Recognition of prefoldin subunit beta by an antibody Fv

A leucine in the N-terminal loop of prefoldin subunit beta, from a Thermoprotei archaeon, lay where the starting antibody's heavy chain (HC) and light chain (LC) met. Every structure and binding change described here was computed, not measured.

Target sequence: MSTTIDLRNLPPHLQAEIGRLQQLQEQLQMLIMRRQQWENELREIESAISELEKISENTPVYKIAGPILVASTRDKALQDLKERREIVELHIKTLSRQESLLRKQIEELSKKVSEELSRLRQQAQQTAG

Starting antibody: VH: QVQLVQSGAEVKKPGASVKVSCKASGYTSDDYILNWVRQAPGQGLEWMGLIMTEFQLLNYAQKLQGRVTMTTDTSTSTAYMELRSLRSDDTAVYYCARFDAEAPRLYWGQGTLVTVSS VL: DIQMTQSPSSLSASVGDRVTITCKASQNIGISLGWYQQKPGKAPKRLIYSASNLQSGVPSRFSGSGSGTEFTLTISNLQPEDFATYYCQQNNQFPHTFGQGTKLEIK

The two are predicted to dock like this:
Amino acid sequence: MSTTIDLRNLPPHLQAEIGRLQQLQEQLQMLIMRRQQWENELREIESAISELEKISENTPVYKIAGPILVASTRDKALQDLKERREIVELHIKTLSRQESLLRKQIEELSKKVSEELSRLRQQAQQTAG
Amino acid sequence: QVQLVQSGAEVKKPGASVKVSCKASGYTSDDYILNWVRQAPGQGLEWMGLIMTEFQLLNYAQKLQGRVTMTTDTSTSTAYMELRSLRSDDTAVYYCARFDAEAPRLYWGQGTLVTVSS
Amino acid sequence: DIQMTQSPSSLSASVGDRVTITCKASQNIGISLGWYQQKPGKAPKRLIYSASNLQSGVPSRFSGSGSGTEFTLTISNLQPEDFATYYCQQNNQFPHTFGQGTKLEIK
């Protein structure tokens, strides 16, 4: 129960399951990073929308196009940002769902590994006794 | 953000033991993998072993088997590495490296210089 | 134990260069390969995990590729802060062995 076991002494299939668990945790790290990148873009979009809503519709606005600024209108810029916001929000929602499913998969595999270890510890106790 | 703070430098004689601590601060999970890695002066990194707290599993490098003990204390968020029967070739900087399972990310301690000299 | 062999052991390059460091495993490790950067007197920092996944906060000029037994770290548009020693490490099976390191020096 409280005895620490050397990983090398575990059955090969259990060592493989622990390796699989580590792979899933690294996949989760990747999903979290991707979602955070989209959330950063969402915050930038919302800040830009907020600033554009403060100005009159006749105020000239400019959009960055590589090394140059290109003239646009307040309303066109707002429309473009709101359309982009919807796309970014969908990416965030999709990744959040994938993270949730992967967390459940990790939890299920962790429980399976813990139960298998418990049985091995119990078997070792019985054969020693 | 997790920070790992290791105990201070130590000078030891051959045959003695050293116990290096690695304390986590900030938000931490109880389920983590704690690695110990050492680096002799001018040399590369050498993995010493790990402990997986979720499953209470360990693995020590074969070279160190019998001389090393790795433990954890969850109440203080501190991990320990004890190396016994020290030799001059154990002179190195000892690092802890922690991987948290719930917020998967790898963190390193600042290193602890252990010098073994007569 | 899986042995990890890096090449070259050292190299010199200039700011702005593209450099490539390779790592060869003694047996198939899938994609279970990380790349670390270490500057003198500092702890290592993981740059890449699972062969090609960039660690958060690492500049996009770093990239990793490979699977099986051969892996590469590529640094594009080399910056002054990139001069360091680089290590690969496998985590496919225990013990998690490191390569011997590649020292990247300013020309």

Numbering runs sequentially along each chain, and residues without HC or LC belong to the target. Each mutant was compared with the parent sequence, the best design up to that point.

1. The first mutant had methionine in place of HC Leu50, tryptophan in place of HC Leu57 and glutamine in place of HC Glu102. HC Leu50 had grazed Leu7, HC Leu57 had nestled among Ile5, Leu7, Leu10 and Leu117, and HC Glu102 had made a backbone hydrogen bond to Arg103. The predicted strength of binding shrank sharply. No reliable pose emerged, though tryptophan may have overfilled the aliphatic cluster.

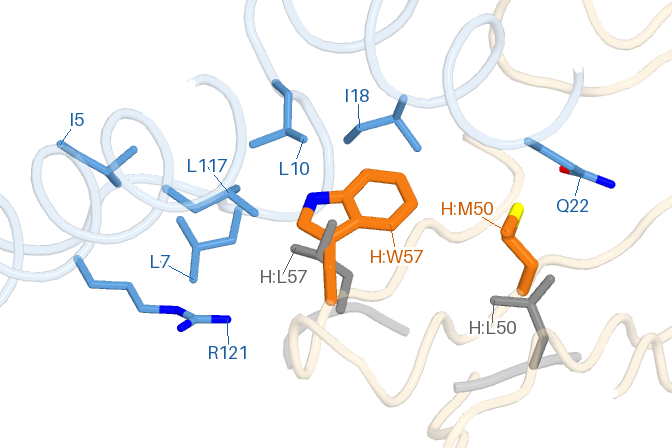
HC Trp57 and HC Met50 near Ile5, Leu7 and Leu117, with old side chains gray, new ones orange and target residues blue. Here and below, any dashes link polar atoms that lie close in one sampled model; the text follows the consensus of the predictions, so the two can differ.

2. Glutamate went in place of HC Ala103, which lacked steady contacts, leucine in place of LC Asn53, on Met30, and tyrosine in place of LC Phe94, on Leu7. Modelled binding rose, and this became the parent sequence. Both packing contacts remained, while HC Glu103 formed a salt bridge with the target's Arg103. Charge pairing or a greasier partner for Met30 could explain the gain.

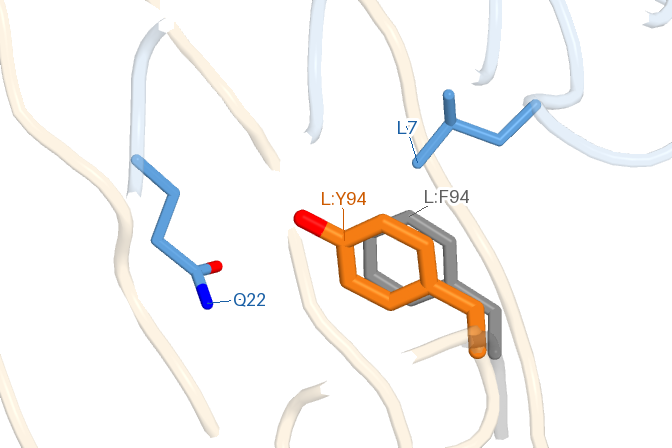
Tyrosine in place of LC Phe94, near Leu7 and Gln22.

3. This mutant put tyrosine in place of HC Leu57, in the aliphatic cluster, asparagine in place of LC Tyr49, against Glu26, Gln29 and Met30, and leucines in place of LC Gln55 and LC His96, which had brushed Gln29 and Gln22 respectively. The substitutions greatly weakened predicted affinity. The pose was uncertain, but an aromatic at HC position 57 was again a suspect.

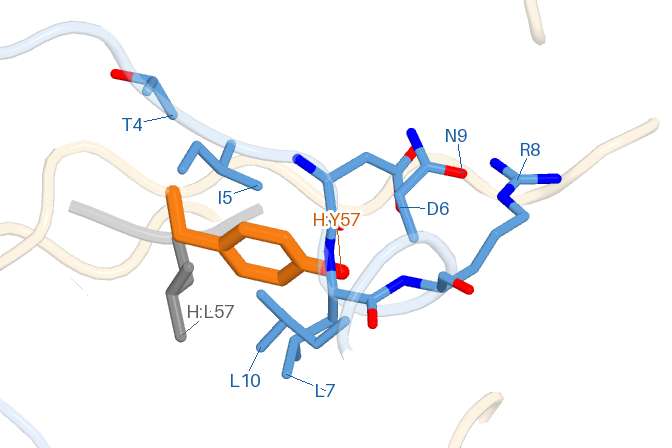
HC Tyr57 overlaid on the earlier pose, near Ile5, Leu7 and Leu10.

4. Tyrosine stood in place of HC Asn59, threonine in place of HC Phe99, arginine in place of LC Ser50 and asparagine in place of LC Gln55. The originals had touched Asp6, Gln25, Glu26 and, faintly, Gln29, respectively. Computed binding was left about as it was. HC Tyr59 reached Leu7 and Arg8, LC Arg50 paired with Glu26, and LC Asn55 hydrogen-bonded to Gln29, perhaps offsetting lost packing on Gln25.

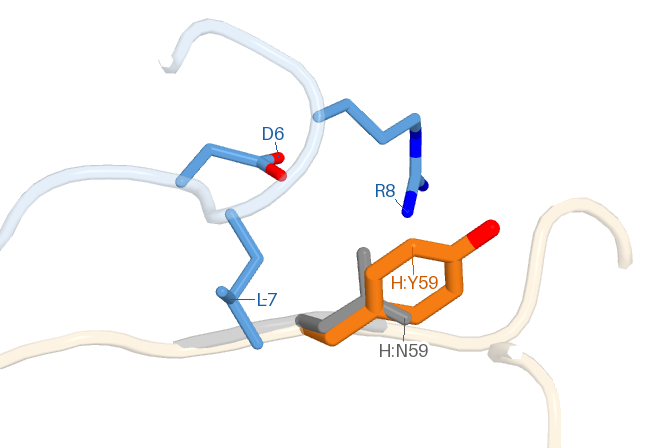
Tyrosine in place of HC Asn59, near Asp6, Leu7 and Arg8.

5. Phenylalanine went in place of HC Ala101, which had skimmed Gln25, and tryptophan in place of LC Ser56, on Met33. The expected strength of binding fell steeply. Both rings packed against those same partners, but the Arg103 salt bridge disappeared and Glu26 traded its hydrogen bonds for a bridge to LC Arg46. The added bulk probably shifted the antibody.

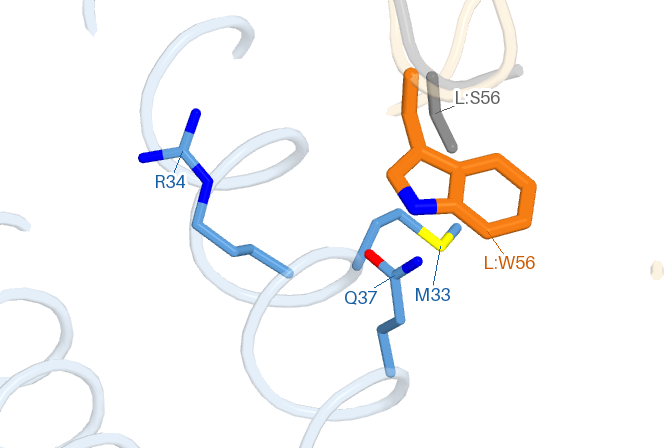
LC Trp56 near Met33, Arg34 and Gln37, with the old binder overlaid on the new pose.

6. Lysine was tried in place of HC Glu54, hydrogen-bonded to Ser110, with arginine in place of LC Ser32, which had scarcely reached Gln23. Binding rose in the model, and both were kept. The lysine only grazed Ser110, while the arginine hydrogen-bonded to Gln23. Its longer reach plausibly helped, although neither substitution was tested alone.

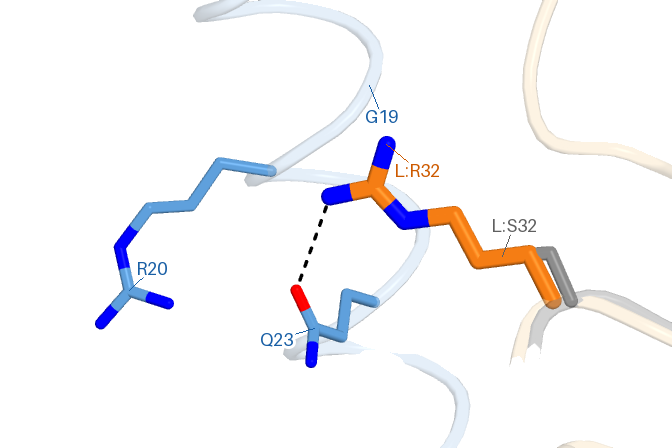
Arginine in place of LC Ser32, near Gly19, Arg20 and Gln23.

7. This mutant carried valine in place of HC Leu57, in the cluster, phenylalanine in place of HC Leu58, on Thr4 and Asp6, and asparagine in place of HC Ala101, beside Gln25. Predicted affinity hardly changed, so the parent sequence stood. Packing on Ile5 passed from HC position 57 to the phenylalanine, and the asparagine engaged Gln25. Loss of the hydrogen bond from HC Asn59 to Asp6 may have cancelled any gain.

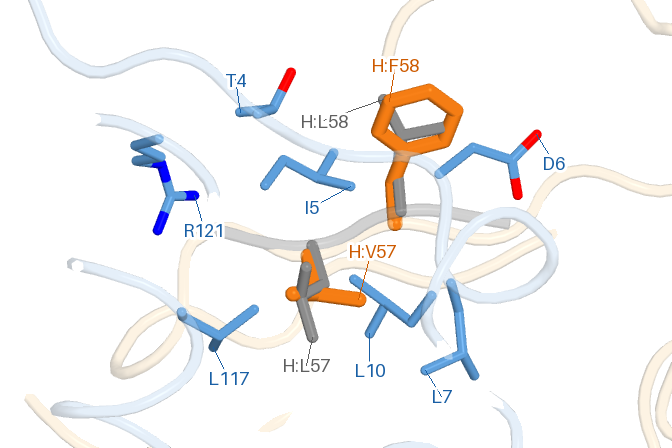
HC Val57 and HC Phe58 near Thr4, Ile5 and Leu7.

8. Asparagine went in place of LC Arg32, proline in place of LC Ser50 and lysine in place of LC Ser56. The originals had, in turn, hydrogen-bonded to Gln23 and Glu26 and rested against Met33. These substitutions weakened modelled binding. Proline found Met30, apparently too little to repay the loss of those contacts.

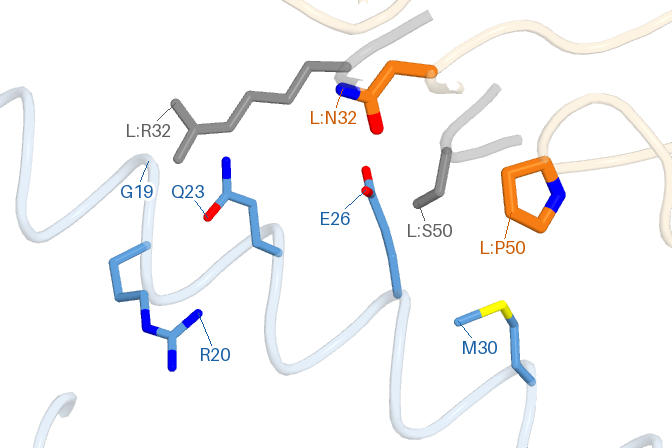
LC Asn32 and LC Pro50 near Gln23, Glu26 and Met30.

9. Tyrosine stood in place of HC Phe55, which had lain against Leu21, Ser110, Val113, Ser114 and Leu117, and serine in place of HC Leu57, in the cluster. Alongside came phenylalanine in place of LC Tyr49 and histidine in place of LC Asn91, both partners of Glu26. The computed strength of binding shrank. HC Tyr55 lost Leu21 and Ser110, HC Ser57 kept only Leu7, and both LC positions gave up hydrogen bonds. Thinner hydrophobic packing likely contributed.

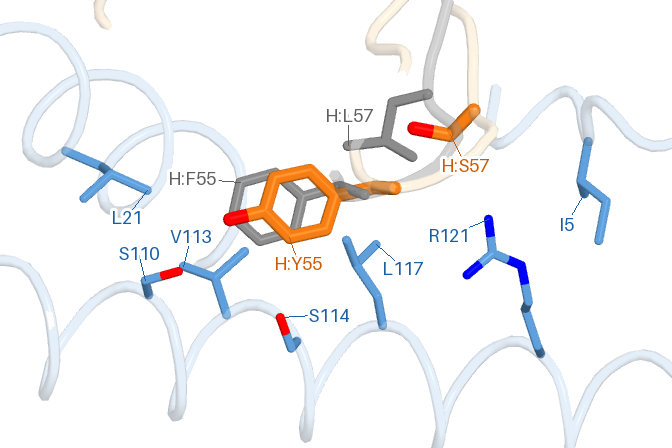
HC Tyr55 and HC Ser57 near Leu21, Val113 and Leu117.

10. Glycine was tried in place of HC Ala101, beside Gln25, glutamine in place of LC Arg32, bonded to Gln23, and serine in place of LC Tyr49, against Glu26, Gln29 and Met30. Binding dropped, according to the model. Glycine and glutamine made only glancing contact, serine made no steady contact, and LC Ser50 released Glu26, suggesting a looser hold on that helix.

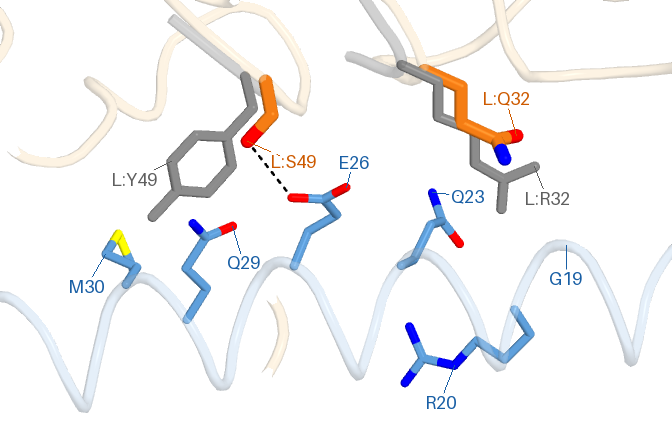
LC Ser49 and LC Gln32 near Gln23, Glu26 and Gln29.

11. Leucines went in place of HC Glu103 and LC Arg32, asparagine in place of LC Tyr49 and methionine in place of LC Tyr94. Their respective partners had included Arg103, Gln23, Glu26 and Leu7. The set weakened predicted affinity. LC Leu32 met Gly19, LC Asn49 bonded to Glu26 and LC Met94 to Gln15, but the Arg103 salt bridge and other polar links vanished, probably outweighing these contacts.

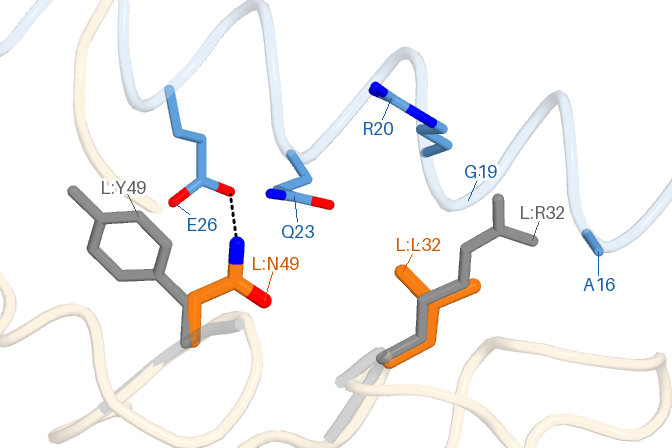
LC Asn49 and LC Leu32 near Gly19, Gln23 and Glu26, with the old binder overlaid on the new pose.

12. This mutant had leucine in place of HC Phe55, on the patch around Val113, and alanine in place of HC Leu58, on Thr4 and Asp6. Together they greatly weakened computed binding. Backbone hydrogen bonds survived at both positions, but packing on Leu21, Ser110, Thr4 and Asp6 went, implying that backbone pairing needed side-chain support.

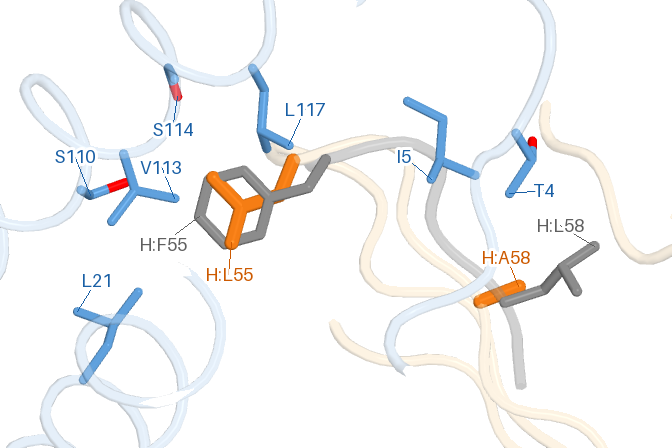
HC Leu55 and HC Ala58 near Thr4, Leu21 and Val113.

13. Glutamate went in place of HC Lys54, alanine in place of HC Leu58 and leucine in place of LC Arg32. The originals had grazed Ser110, covered Thr4 and Asp6, and bonded to Gln23, respectively. The predicted strength of binding shrank severely. No dependable pose explained why, although alanine at HC position 58 had now accompanied two large losses.

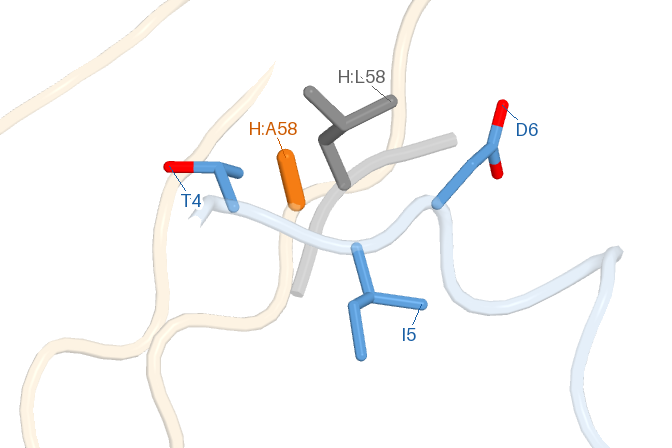
Alanine in place of HC Leu58, near Thr4, Ile5 and Asp6.

14. Valine in place of HC Leu57 and phenylalanine in place of HC Leu58 were tried again along the N-terminal loop. With them came glutamate in place of HC Asp100, which lacked steady contacts, and leucine in place of HC Glu102, backbone-bonded to Arg103. Modelled binding rose, and all four were kept. HC Leu102 packed against Leu28 and Ile106, and HC Glu100 made a backbone hydrogen bond to Gln29. Since the first pair had brought no net gain in mutant 7, these new contacts were the likelier cause.

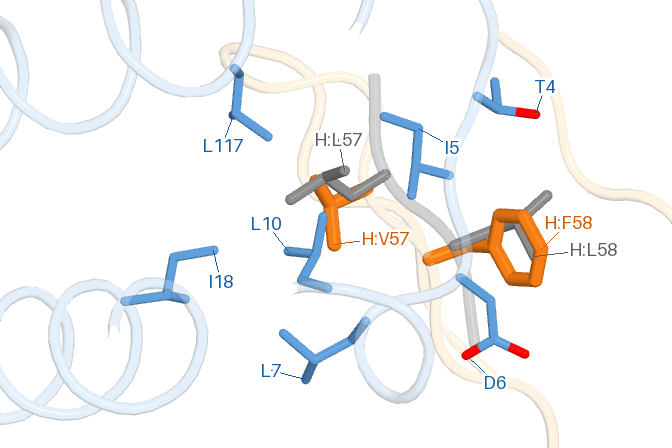
HC Val57 and HC Phe58 near Ile5, Leu7 and Leu117.

15. Leucine stood in place of HC Phe55, on the Val113 patch, and asparagine in place of HC Ala101, now backbone-bonded to Gln29. The pair left expected affinity much the same and was not kept. Leucine lost Leu21, Ser110 and Ser114 but found Ile18, while asparagine added packing on Gln25. This tolerance hinted that HC Ala58 had been the greater liability in mutant 12.

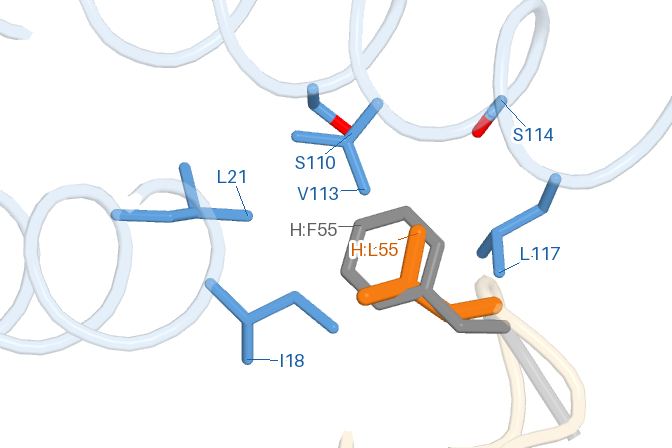
Leucine in place of HC Phe55, near Ile18, Val113 and Leu117.

16. Asparagines went in place of HC Ile33, which had brushed Gln22, and HC Ala101, bonded to Gln29, with valine in place of LC Tyr49, by now only skimming Gln29 and Met33. They strengthened predicted binding and entered the parent sequence. HC Asn101 packed against Gln25, LC Val49 and HC Pro104 met Met33, and LC Asn91 regained its bond to Glu26. A closer fit along this helix seemed responsible, though no single substitution could be credited.

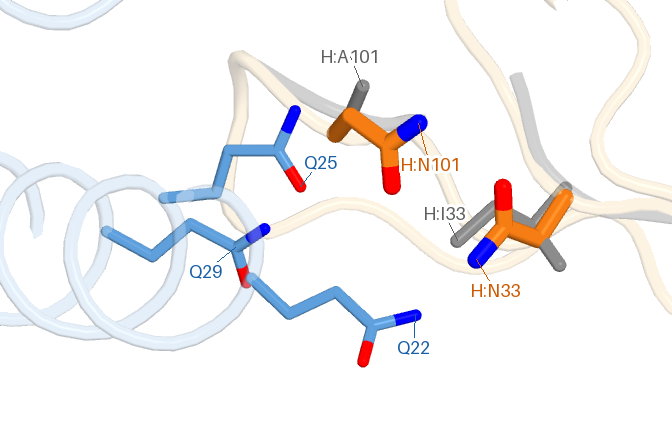
HC Asn101 and HC Asn33 near Gln22, Gln25 and Gln29.

17. This mutant put asparagine in place of HC Met52, against Ile18, and serine in place of HC Glu100, backbone-bonded to Gln29. The computed strength of binding shrank. Serine preserved the bond, whereas asparagine lost hold of Ile18, pointing to the missing hydrophobic contact.

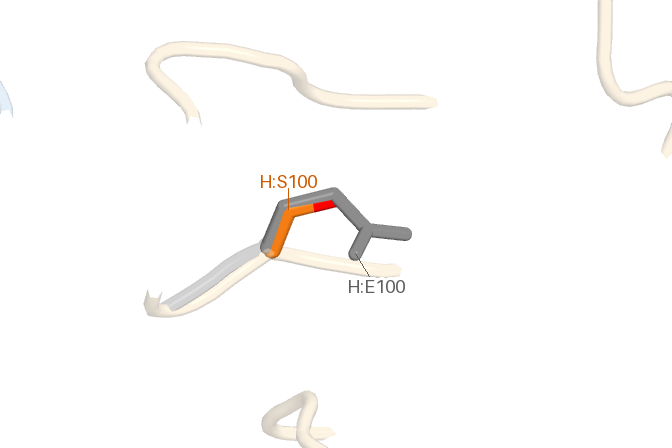
Serine in place of HC Glu100, with no target residue near enough to draw.

The best design was mutant 16, which also carried the substitutions of mutants 2, 6 and 14 and was predicted to bind far better than the starting antibody.

Final antibody: VH: QVQLVQSGAEVKKPGASVKVSCKASGYTSDDYNLNWVRQAPGQGLEWMGLIMTKFQVFNYAQKLQGRVTMTTDTSTSTAYMELRSLRSDDTAVYYCARFENLEPRLYWGQGTLVTVSS VL: DIQMTQSPSSLSASVGDRVTITCKASQNIGIRLGWYQQKPGKAPKRLIVSASLLQSGVPSRFSGSGSGTEFTLTISNLQPEDFATYYCQQNNQYPHTFGQGTKLEIK

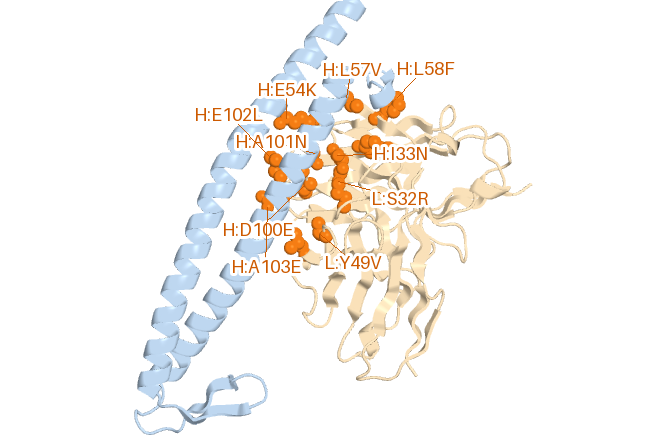
The final complex, with the target pale blue, the antibody pale orange and substituted side chains as orange spheres.

The predictions favored backbone pairing of HC positions 56 and 58 with the target's N-terminal loop, supported by leucine or valine at HC 57 and leucine or phenylalanine at HC 58. Against the helices, they favored hydrophobic side chains at HC 52 for Ile18, HC 55 for Val113 and Leu117, HC 102 for Leu28 and Ile106, and LC 49 and LC 53 around Met30 and Met33. The polar residues were best met by backbone bonds from HC 100 and HC 101 to Gln29, and by LC Asn91 and LC Arg32, which ended with a hydrogen bond and a salt bridge, respectively, to Glu26. Although substitutions always came in groups, the predictions argued against aromatics or serine at HC 57, alanine at HC 58, asparagine at HC 52, small polar residues at LC 49, large rings together at HC 101 and LC 56, and removal of LC Arg32.